# Varying a nanobody against dihydroneopterin aldolase

The target was dihydroneopterin aldolase from Campylobacterota.

Target sequence: MKIYIEDLSFEAIIGILDFEREKEQKVIINLTLDYHYTQENFVNYADVAALIKSRIQEQKFLLLEDALLDLSKILKKKFSPIQQLSLKITKPSILPDCRVSVADSFHFES

Starting nanobody, numbered sequentially rather than by an antibody scheme: QLQLVESGGGLVQPGGSLRLSCEASGFTVSTSLMAWYRQAPGKQRELVAFILRDGATEYADSVKGRFTISRDNAKNTVYLQMNSLRPEDTAIYYCAKYEVTSITTYKMYWGKGTPVTVSS

Predicted structure:
């Protein structure tokens, strides 16, 4: 079973620049996950989205790379049926002429 | 030359405490972005805590309330006070410096690490 969460948007403190530590900026999340579906053990996409938002807002990550790694661990821990996870974090406002994103994919053996 | 030298790791029982030190040379810690990372056996290196140029601190959830990052400007040293240690805190702990060179470019400088083992 595959879940897509597209353009999940919210404000957060994230980034290494001095002004990024002082004011929130828009963050856009794009997620694809694969999981083993059963009637007793399913992944609720609303809970996934809520966890991503709350985690980024609470942790105030410096590096997007650290955020990706942390999110992969907490999502797998909370939603154990996840087999593969692809995450992309976008800062749409950091540069005037483009959007900047960092993405990674995570494969879980169990 | 920029160097980071960690010390203070060792073997400690669950519930115990350790204080890690990171002595810096070639730059000033009081005006730098500094962090502690850790890497457990078979796992990726993960952020533990960071301290901003203005002295503000942030922590990974797994260590909040137990660990404290601080610095001593006179000694050019960053510390990690680790209290209420648990077996899952077992890792090699690394001091790191972030160097921001542009709005999109940064470098990481790493120490060699200091091992911490929490075992009964």
């Amino acid at each position: 079973m595959k879940i897509y969460i597209e353009d999940l948007s919210f404000e957060a403190i994230i980034g290494i620049l001095d002004f990024e530590r002082e004011k929130e900026q828009k963050v856009i999340i794009n997620l694809t996950l694969d999981y083993h579906y059963t009637q007793e053990n399913f992944v609720n996409y609303a809970d996934v989205a809520a966890l991503i938002k709350s985690r980024i807002q609470e942790q105030k990550f410096l590096l997007l790379e650290d955020a990706l790694l942390d999110l992969s661990k907490i999502l797998k821990k909370k939603f154990s049926p996840i087999q593969q996870l692809s995450l992309k974090i976008t800062k749409p406002s950091i540069l005037p002429d483009c959007r900047v994103s960092v993405a990674d994919s995570f494969h879980f053996e169990s | 030359q920029l160097q980071l030298v960690e010390s203070g790791g060792g073997l400690v029982q669950p519930g115990g405490s350790l204080r890690l030190s990171c002595e810096a040379s070639g730059f000033t810690v009081s005006t730098s972005l500094m962090a502690w990372y850790r890497q457990a056996p078979g796992k990726q290196r993960e952020l533990v805590a960071f301290i901003l140029r203005d002295g503000a601190t942030e922590y990974a959830d797994s260590v909040k309330g137990r660990f404290t990052i601080s610095r001593d400007n006179a000694k050019n040293t960053v510390y990690l006070q680790m209290n209420s240690l648990r077996p899952e805190d077992t890792a090699i702990y690394y001091c790191a410096k972030y160097e921001v060179t542009s709005i999109t470019t940064y470098k990481m400088y790493w120490g060699k690490g200091t091992p911490v083992t929490v075992s009964s």

All structures and effects described here were computed by structure prediction, not measured.

## Candidate 1: Met108 to Lys

The predicted effect of Met108 to Lys on binding was detrimental. In the nanobody's CDR3, methionine had only grazed target Leu63. The variant could not be placed reliably, leaving the loss unexplained, and the starting design remained the baseline.

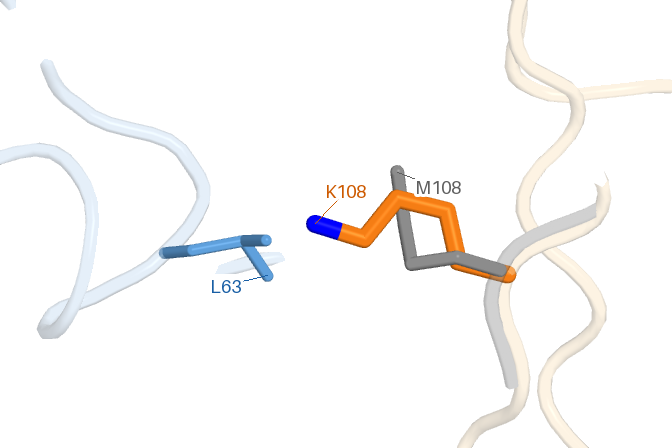
Met108 to Lys near target Leu63, overlaid on the baseline pose, with the old side chain gray, the new one orange and the target blue. Dashes in these pictures mark polar contacts in a single prediction; the text counts only contacts that most of the models share.

## Candidate 2: Leu52 to Val, Tyr106 to Arg

Leu52 to Val with Tyr106 to Arg sent predicted binding far below the baseline. Leu52 in CDR2 had rested against target Arg21, while Tyr106 in CDR3 had contacted target Leu63 and hydrogen-bonded to Glu65. No dependable pose emerged, and either mutation could have been responsible.

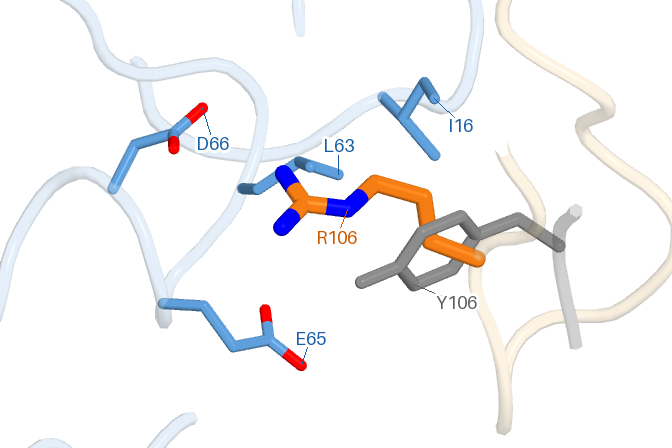
Tyr106 to Arg, overlaid on the baseline pose, with target Ile16, Leu63, Glu65 and Asp66.

## Candidate 3: Ile103 to Pro

After Ile103 to Pro in CDR3, modelled affinity was about the same. Proline kept contact with target Leu17 and Leu95 but lost Phe19, while binder Thr104 reached target Val100. These changes may have offset each other. The mutation was not kept.

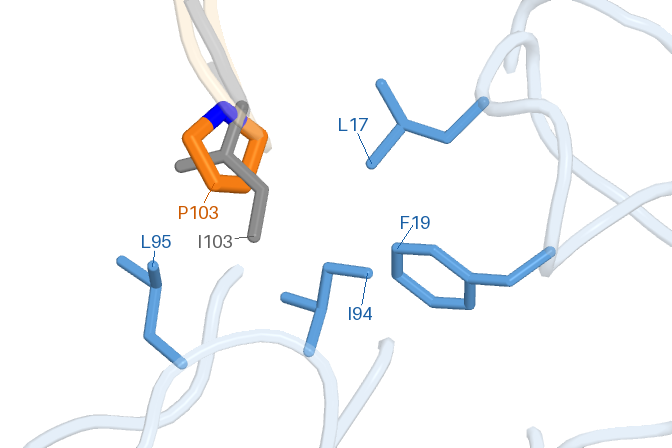
Ile103 to Pro beside target Leu17, Phe19, Ile94 and Leu95.

## Candidate 4: Ser102 to Phe, Tyr106 to Asn

The variant combining Ser102 to Phe and Tyr106 to Asn was predicted to bind far more weakly than the baseline. Ser102 in CDR3 had merely brushed target Leu17. Asparagine may be too short to replace tyrosine against target Leu63 and Glu65, but there was no reliable pose to confirm this.

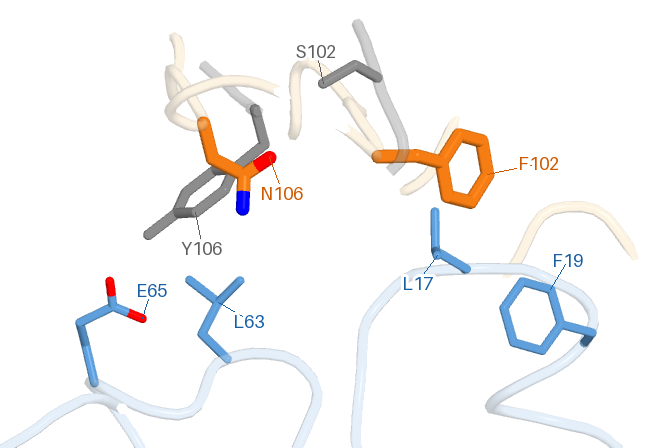
Ser102 to Phe and Tyr106 to Asn, overlaid on the baseline pose, with target Leu17, Phe19, Leu63 and Glu65.

## Candidate 5: Phe50 to Ile

The computed effect of Phe50 to Ile on binding was strongly detrimental. This CDR2 ring had lain against target Leu62. Although the variant's placement was uncertain, the single mutation suggested that hydrophobicity alone was insufficient here, and that the ring's size or flatness mattered.

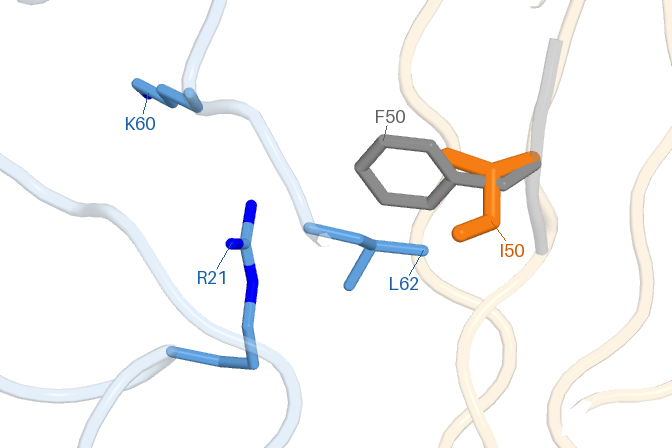
Phe50 to Ile, overlaid on the baseline pose, with target Arg21, Lys60 and Leu62.

## Candidate 6: Phe50 to Met, Leu52 to Tyr

Phe50 to Met with Leu52 to Tyr brought predicted binding sharply down. The original residues had contacted target Leu62 and Arg21, respectively. Flexible methionine may substitute poorly for a rigid ring, but the pose was unresolved and the added tyrosine could also have contributed.

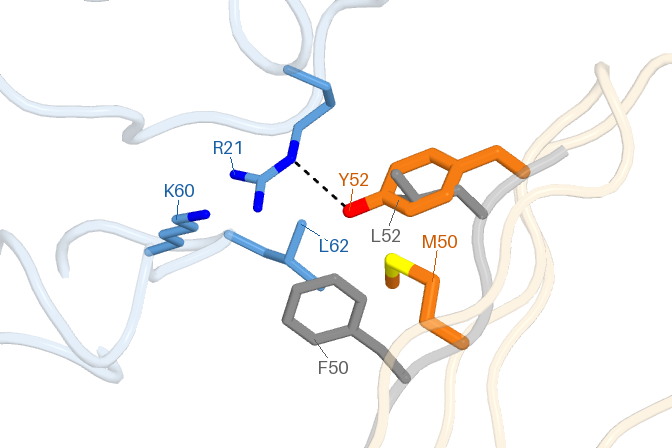
Phe50 to Met and Leu52 to Tyr near target Arg21, Lys60 and Leu62.

## Candidate 7: Phe50 to Arg, Val100 to Ile

After Phe50 to Arg and Val100 to Ile, expected affinity was lower. Binder Val100 in CDR3 had touched target Ile16. Replacing the ring beside target Leu62 with a charge was the more drastic change, but without a trustworthy pose the cause stayed open.

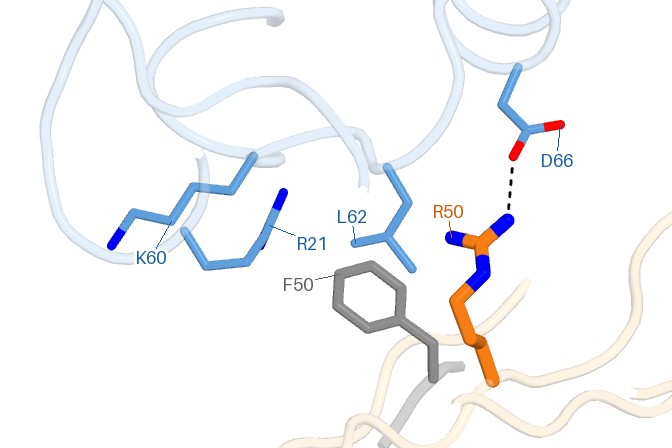
Phe50 to Arg near target Arg21, Lys60, Leu62 and Asp66.

## Candidate 8: Tyr98 to Ile, Met108 to Lys

The variant carrying Tyr98 to Ile and Met108 to Lys showed stronger predicted binding and became the baseline. In CDR3, Ile98 retained target Ile16 and Leu63 but released Leu62, and Lys108 formed a salt bridge with target Glu65. Binder Leu47, Phe50 and Leu52 gained contacts with target Asp66, Leu63 and Leu62, respectively, while binder Arg53 lost its salt bridge to target Asp18.

Lys108 alone had been detrimental, so the smaller residue at 98 may have let the interface settle where lysine could pair. A mutation's value can depend on its neighbors.

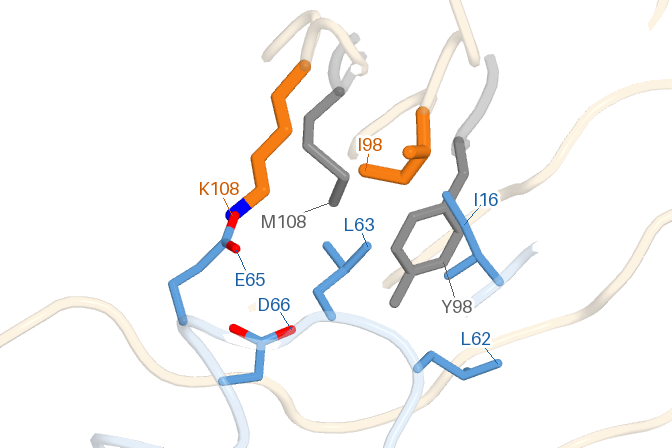
Tyr98 to Ile and Met108 to Lys with target Ile16, Leu62, Leu63, Glu65 and Asp66.

## Candidate 9: Thr101 to Ile, Thr104 to Asp

The modelled effect of Thr101 to Ile and Thr104 to Asp on binding was favorable, and both CDR3 mutations entered the baseline. Position 101 had no stable target contact before or after. Thr104 had contacted target Ile94, Leu95 and Val100, whereas aspartate met target Leu64 and formed a salt bridge with Lys91. That pairing may have outweighed repulsion from nearby target Glu20, though neither mutation was tested alone.

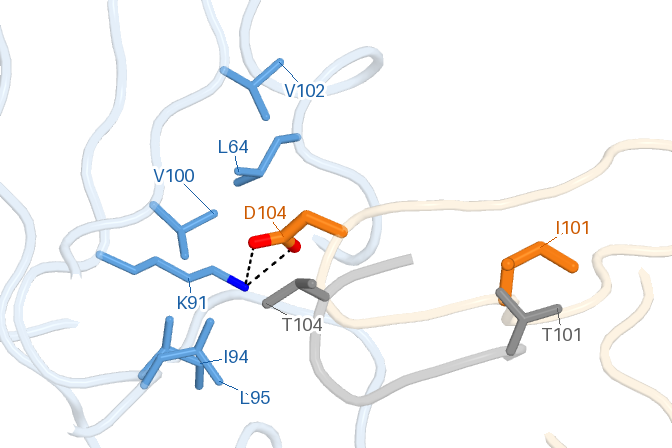
Thr101 to Ile and Thr104 to Asp with target Leu64, Lys91, Ile94, Leu95, Val100 and Val102.

## Candidate 10: Leu52 to Met, Val100 to Trp

Leu52 to Met with Val100 to Trp left predicted binding far below the baseline. Methionine preserved the contact with target Leu62. Valine had by now only skimmed target Ile16 and Leu17, and tryptophan pressed against Leu17. These contacts did not explain so large a loss.

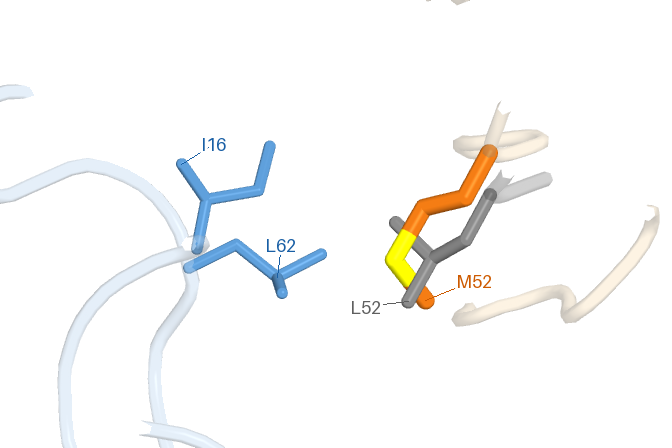
Leu52 to Met beside target Ile16 and Leu62.

## Candidate 11: Leu52 to Ile

After Leu52 to Ile, computed affinity was lower. Leucine had leaned on target Leu62, whereas isoleucine made no lasting contact. The two are isomers, so branching closer to the backbone probably fitted this site less well.

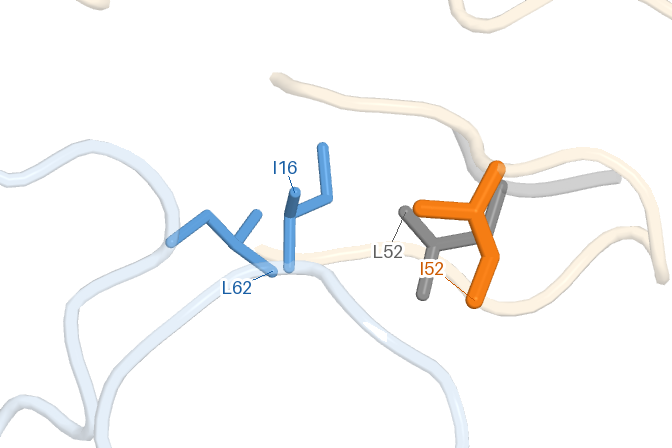
Leu52 to Ile beside target Ile16 and Leu62.

## Candidate 12: Ile103 to Met, Asp104 to Gly

The variant with Ile103 to Met and Asp104 to Gly was expected to bind far more weakly than the baseline. Methionine kept target Ile94 and Leu95 and added Leu17 and Phe19, but glycine gave up target Leu64 and the Lys91 salt bridge. The extra packing apparently could not compensate, and glycine may also have loosened the loop.

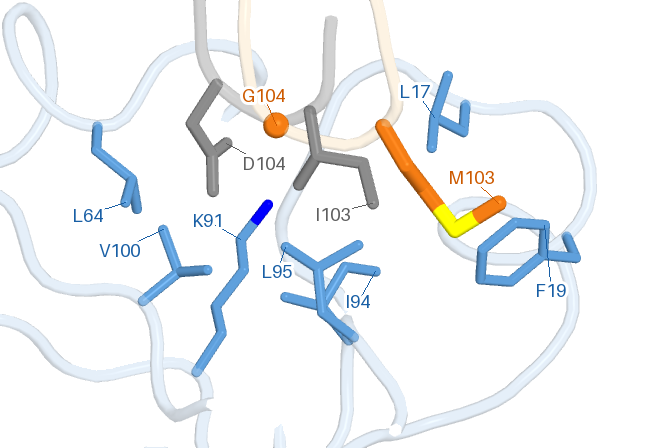
Ile103 to Met and Asp104 to Gly with target Leu17, Phe19, Leu64, Lys91, Ile94 and Leu95.

## Candidate 13: Glu58 to Tyr

The predicted effect of Glu58 to Tyr on binding was favorable, and this CDR2 mutation joined the baseline. Glutamate had formed a salt bridge with target Arg21 and touched Leu62. Tyrosine kept target Leu62, added Phe61 and hydrogen-bonded to the backbone of Gln59. A ring with a polar tip seemingly suited this stretch better than the charge pair did.

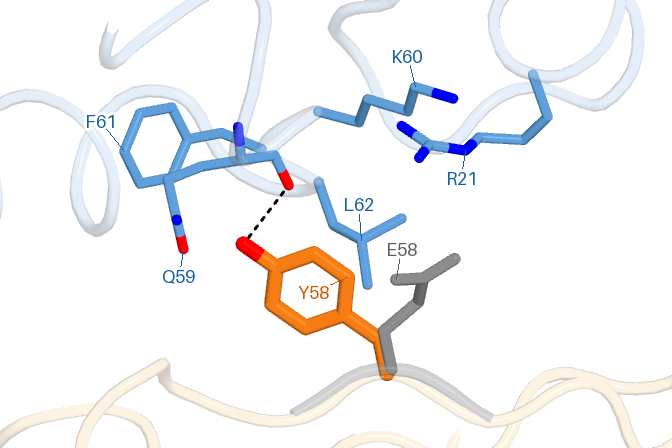
Glu58 to Tyr with target Arg21, Gln59, Lys60, Phe61 and Leu62.

## Candidate 14: Phe50 to Tyr, Lys108 to Met

Phe50 to Tyr with Lys108 to Met moved predicted binding down from the baseline. Tyr50 gained a hydrogen bond to target Asp66 but lost Ile16. Met108 traded the salt bridge with target Glu65 for a glancing contact with Leu63. Either loss could account for the decline.

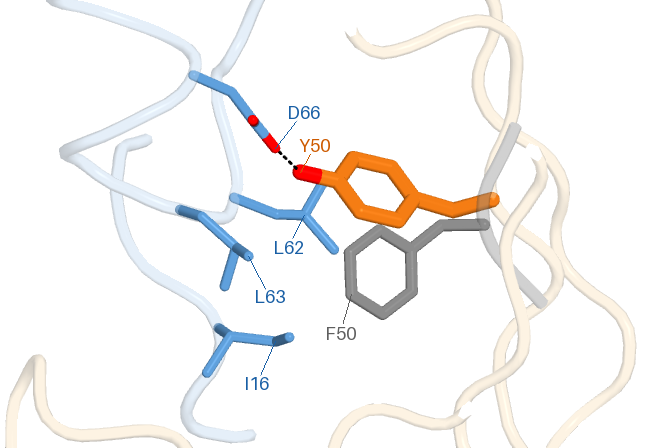
Phe50 to Tyr with target Ile16, Leu62, Leu63 and Asp66.

## Candidate 15: Phe50 to Asn, Tyr106 to Ser

After Phe50 to Asn and Tyr106 to Ser, modelled affinity was much lower. Both rings had covered target Ile16 and Leu63. Asparagine held only target Leu62, and serine scarcely reached Leu63 and Glu65. The small polar side chains probably left this hydrophobic patch poorly covered.

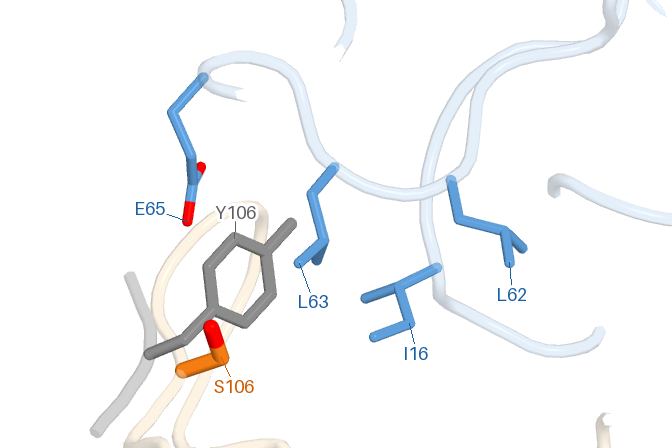
Tyr106 to Ser with target Ile16, Leu62, Leu63 and Glu65.

## Candidate 16: Tyr58 to Arg, Tyr106 to Lys

The variant pairing Tyr58 to Arg with Tyr106 to Lys had far weaker predicted binding. Arg58 hydrogen-bonded to the backbone of target Lys60 but sat near Arg21. Lys106 kept target Ile16, lost Leu63 and Glu65, and approached Lys91. Each mutation thus sacrificed packing and brought positive charges together, plausibly a double cost.

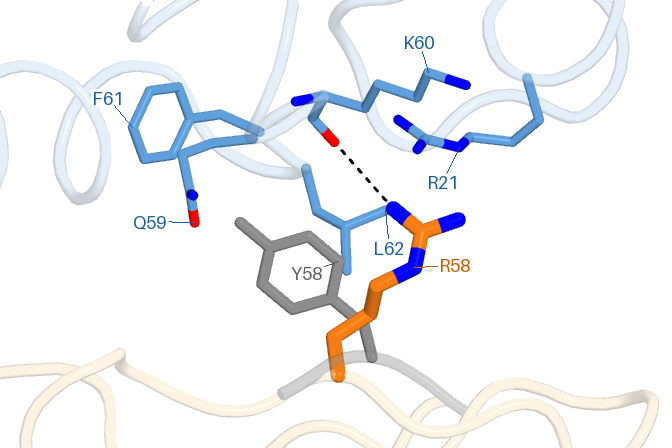
Tyr58 to Arg with target Arg21, Gln59, Lys60, Phe61 and Leu62.

## Candidate 17: Tyr106 to Pro

The computed effect of Tyr106 to Pro on binding was severely detrimental. Proline retained target Leu63 but lost Ile16 and Glu65, and binder Leu52 also parted from target Ile16. This single mutation supported a need for tyrosine's reach, although proline's backbone constraint may have contributed.

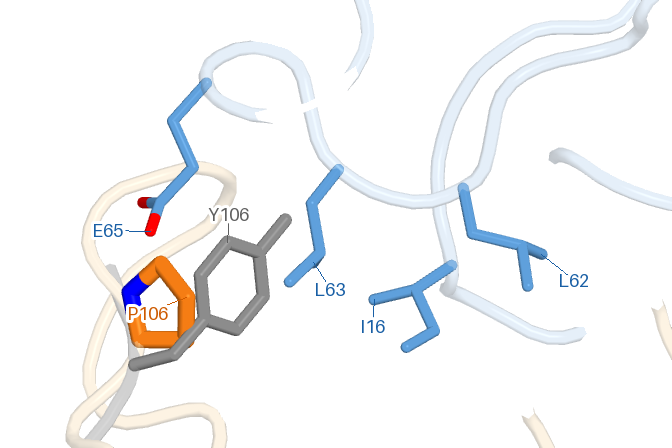
Tyr106 to Pro with target Ile16, Leu62, Leu63 and Glu65.

## Candidate 18: Tyr58 to Gln, Tyr106 to Ala

Tyr58 to Gln with Tyr106 to Ala drove predicted binding steeply down. Glutamine hydrogen-bonded to the backbones of target Gln59 and Lys60 but lost the packing against Phe61 and Leu62, while alanine hardly reached target Leu63. An extra hydrogen bond apparently could not replace two rings.

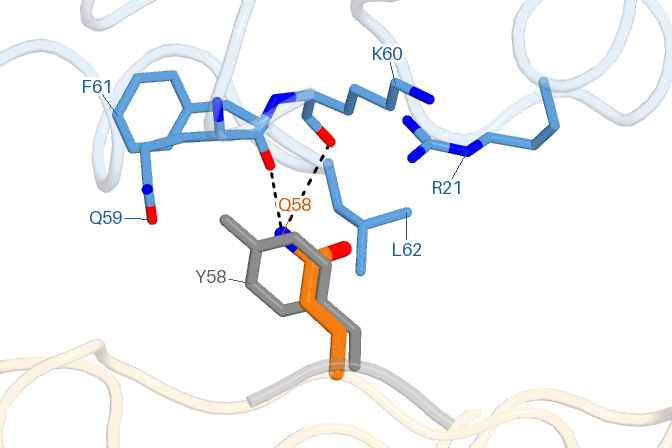
Tyr58 to Gln with target Arg21, Gln59, Lys60, Phe61 and Leu62.

## The resulting design

Candidate 13 was the best overall, carrying Glu58 to Tyr, Tyr98 to Ile, Thr101 to Ile, Thr104 to Asp and Met108 to Lys. Its predicted binding was far stronger than the starting design's, and its interface was modelled with moderate confidence.

Final sequence: QLQLVESGGGLVQPGGSLRLSCEASGFTVSTSLMAWYRQAPGKQRELVAFILRDGATYYADSVKGRFTISRDNAKNTVYLQMNSLRPEDTAIYYCAKIEVISIDTYKKYWGKGTPVTVSS

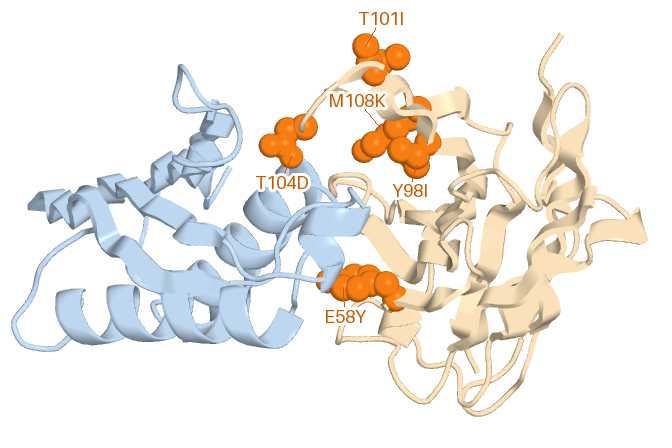
The final complex, with the target pale blue, the binder pale orange and the mutated side chains as orange spheres.

## What this target wants from a binder

The predictions favored aromatic rings over target Ile16, Leu62 and Leu63, supplied by binder Phe50 and Tyr106, with leucine at 52 alongside. Binder Tyr58 extended that packing to target Phe61 and added a backbone hydrogen bond. They also favored complementary charges, with binder Asp104 facing target Lys91 and binder Lys108 facing target Glu65. Both gains came in paired mutations, and Lys108 was favorable only together with Ile98.

Binder Ile103 provided hydrophobic contact with target Ile94 and Leu95, though the starting design tolerated proline there. Framework Tyr37, Glu46 and Asp61 paired with target Asp66, Lys73 and Arg55, respectively, but were never varied.

The predictions argued against replacing the rings at 50 and 106, and against isoleucine at 52. Less certainly, because the mutations came in pairs, they disfavored tryptophan at binder position 100, glycine at 104, and positive charges near target Arg21 or Lys91.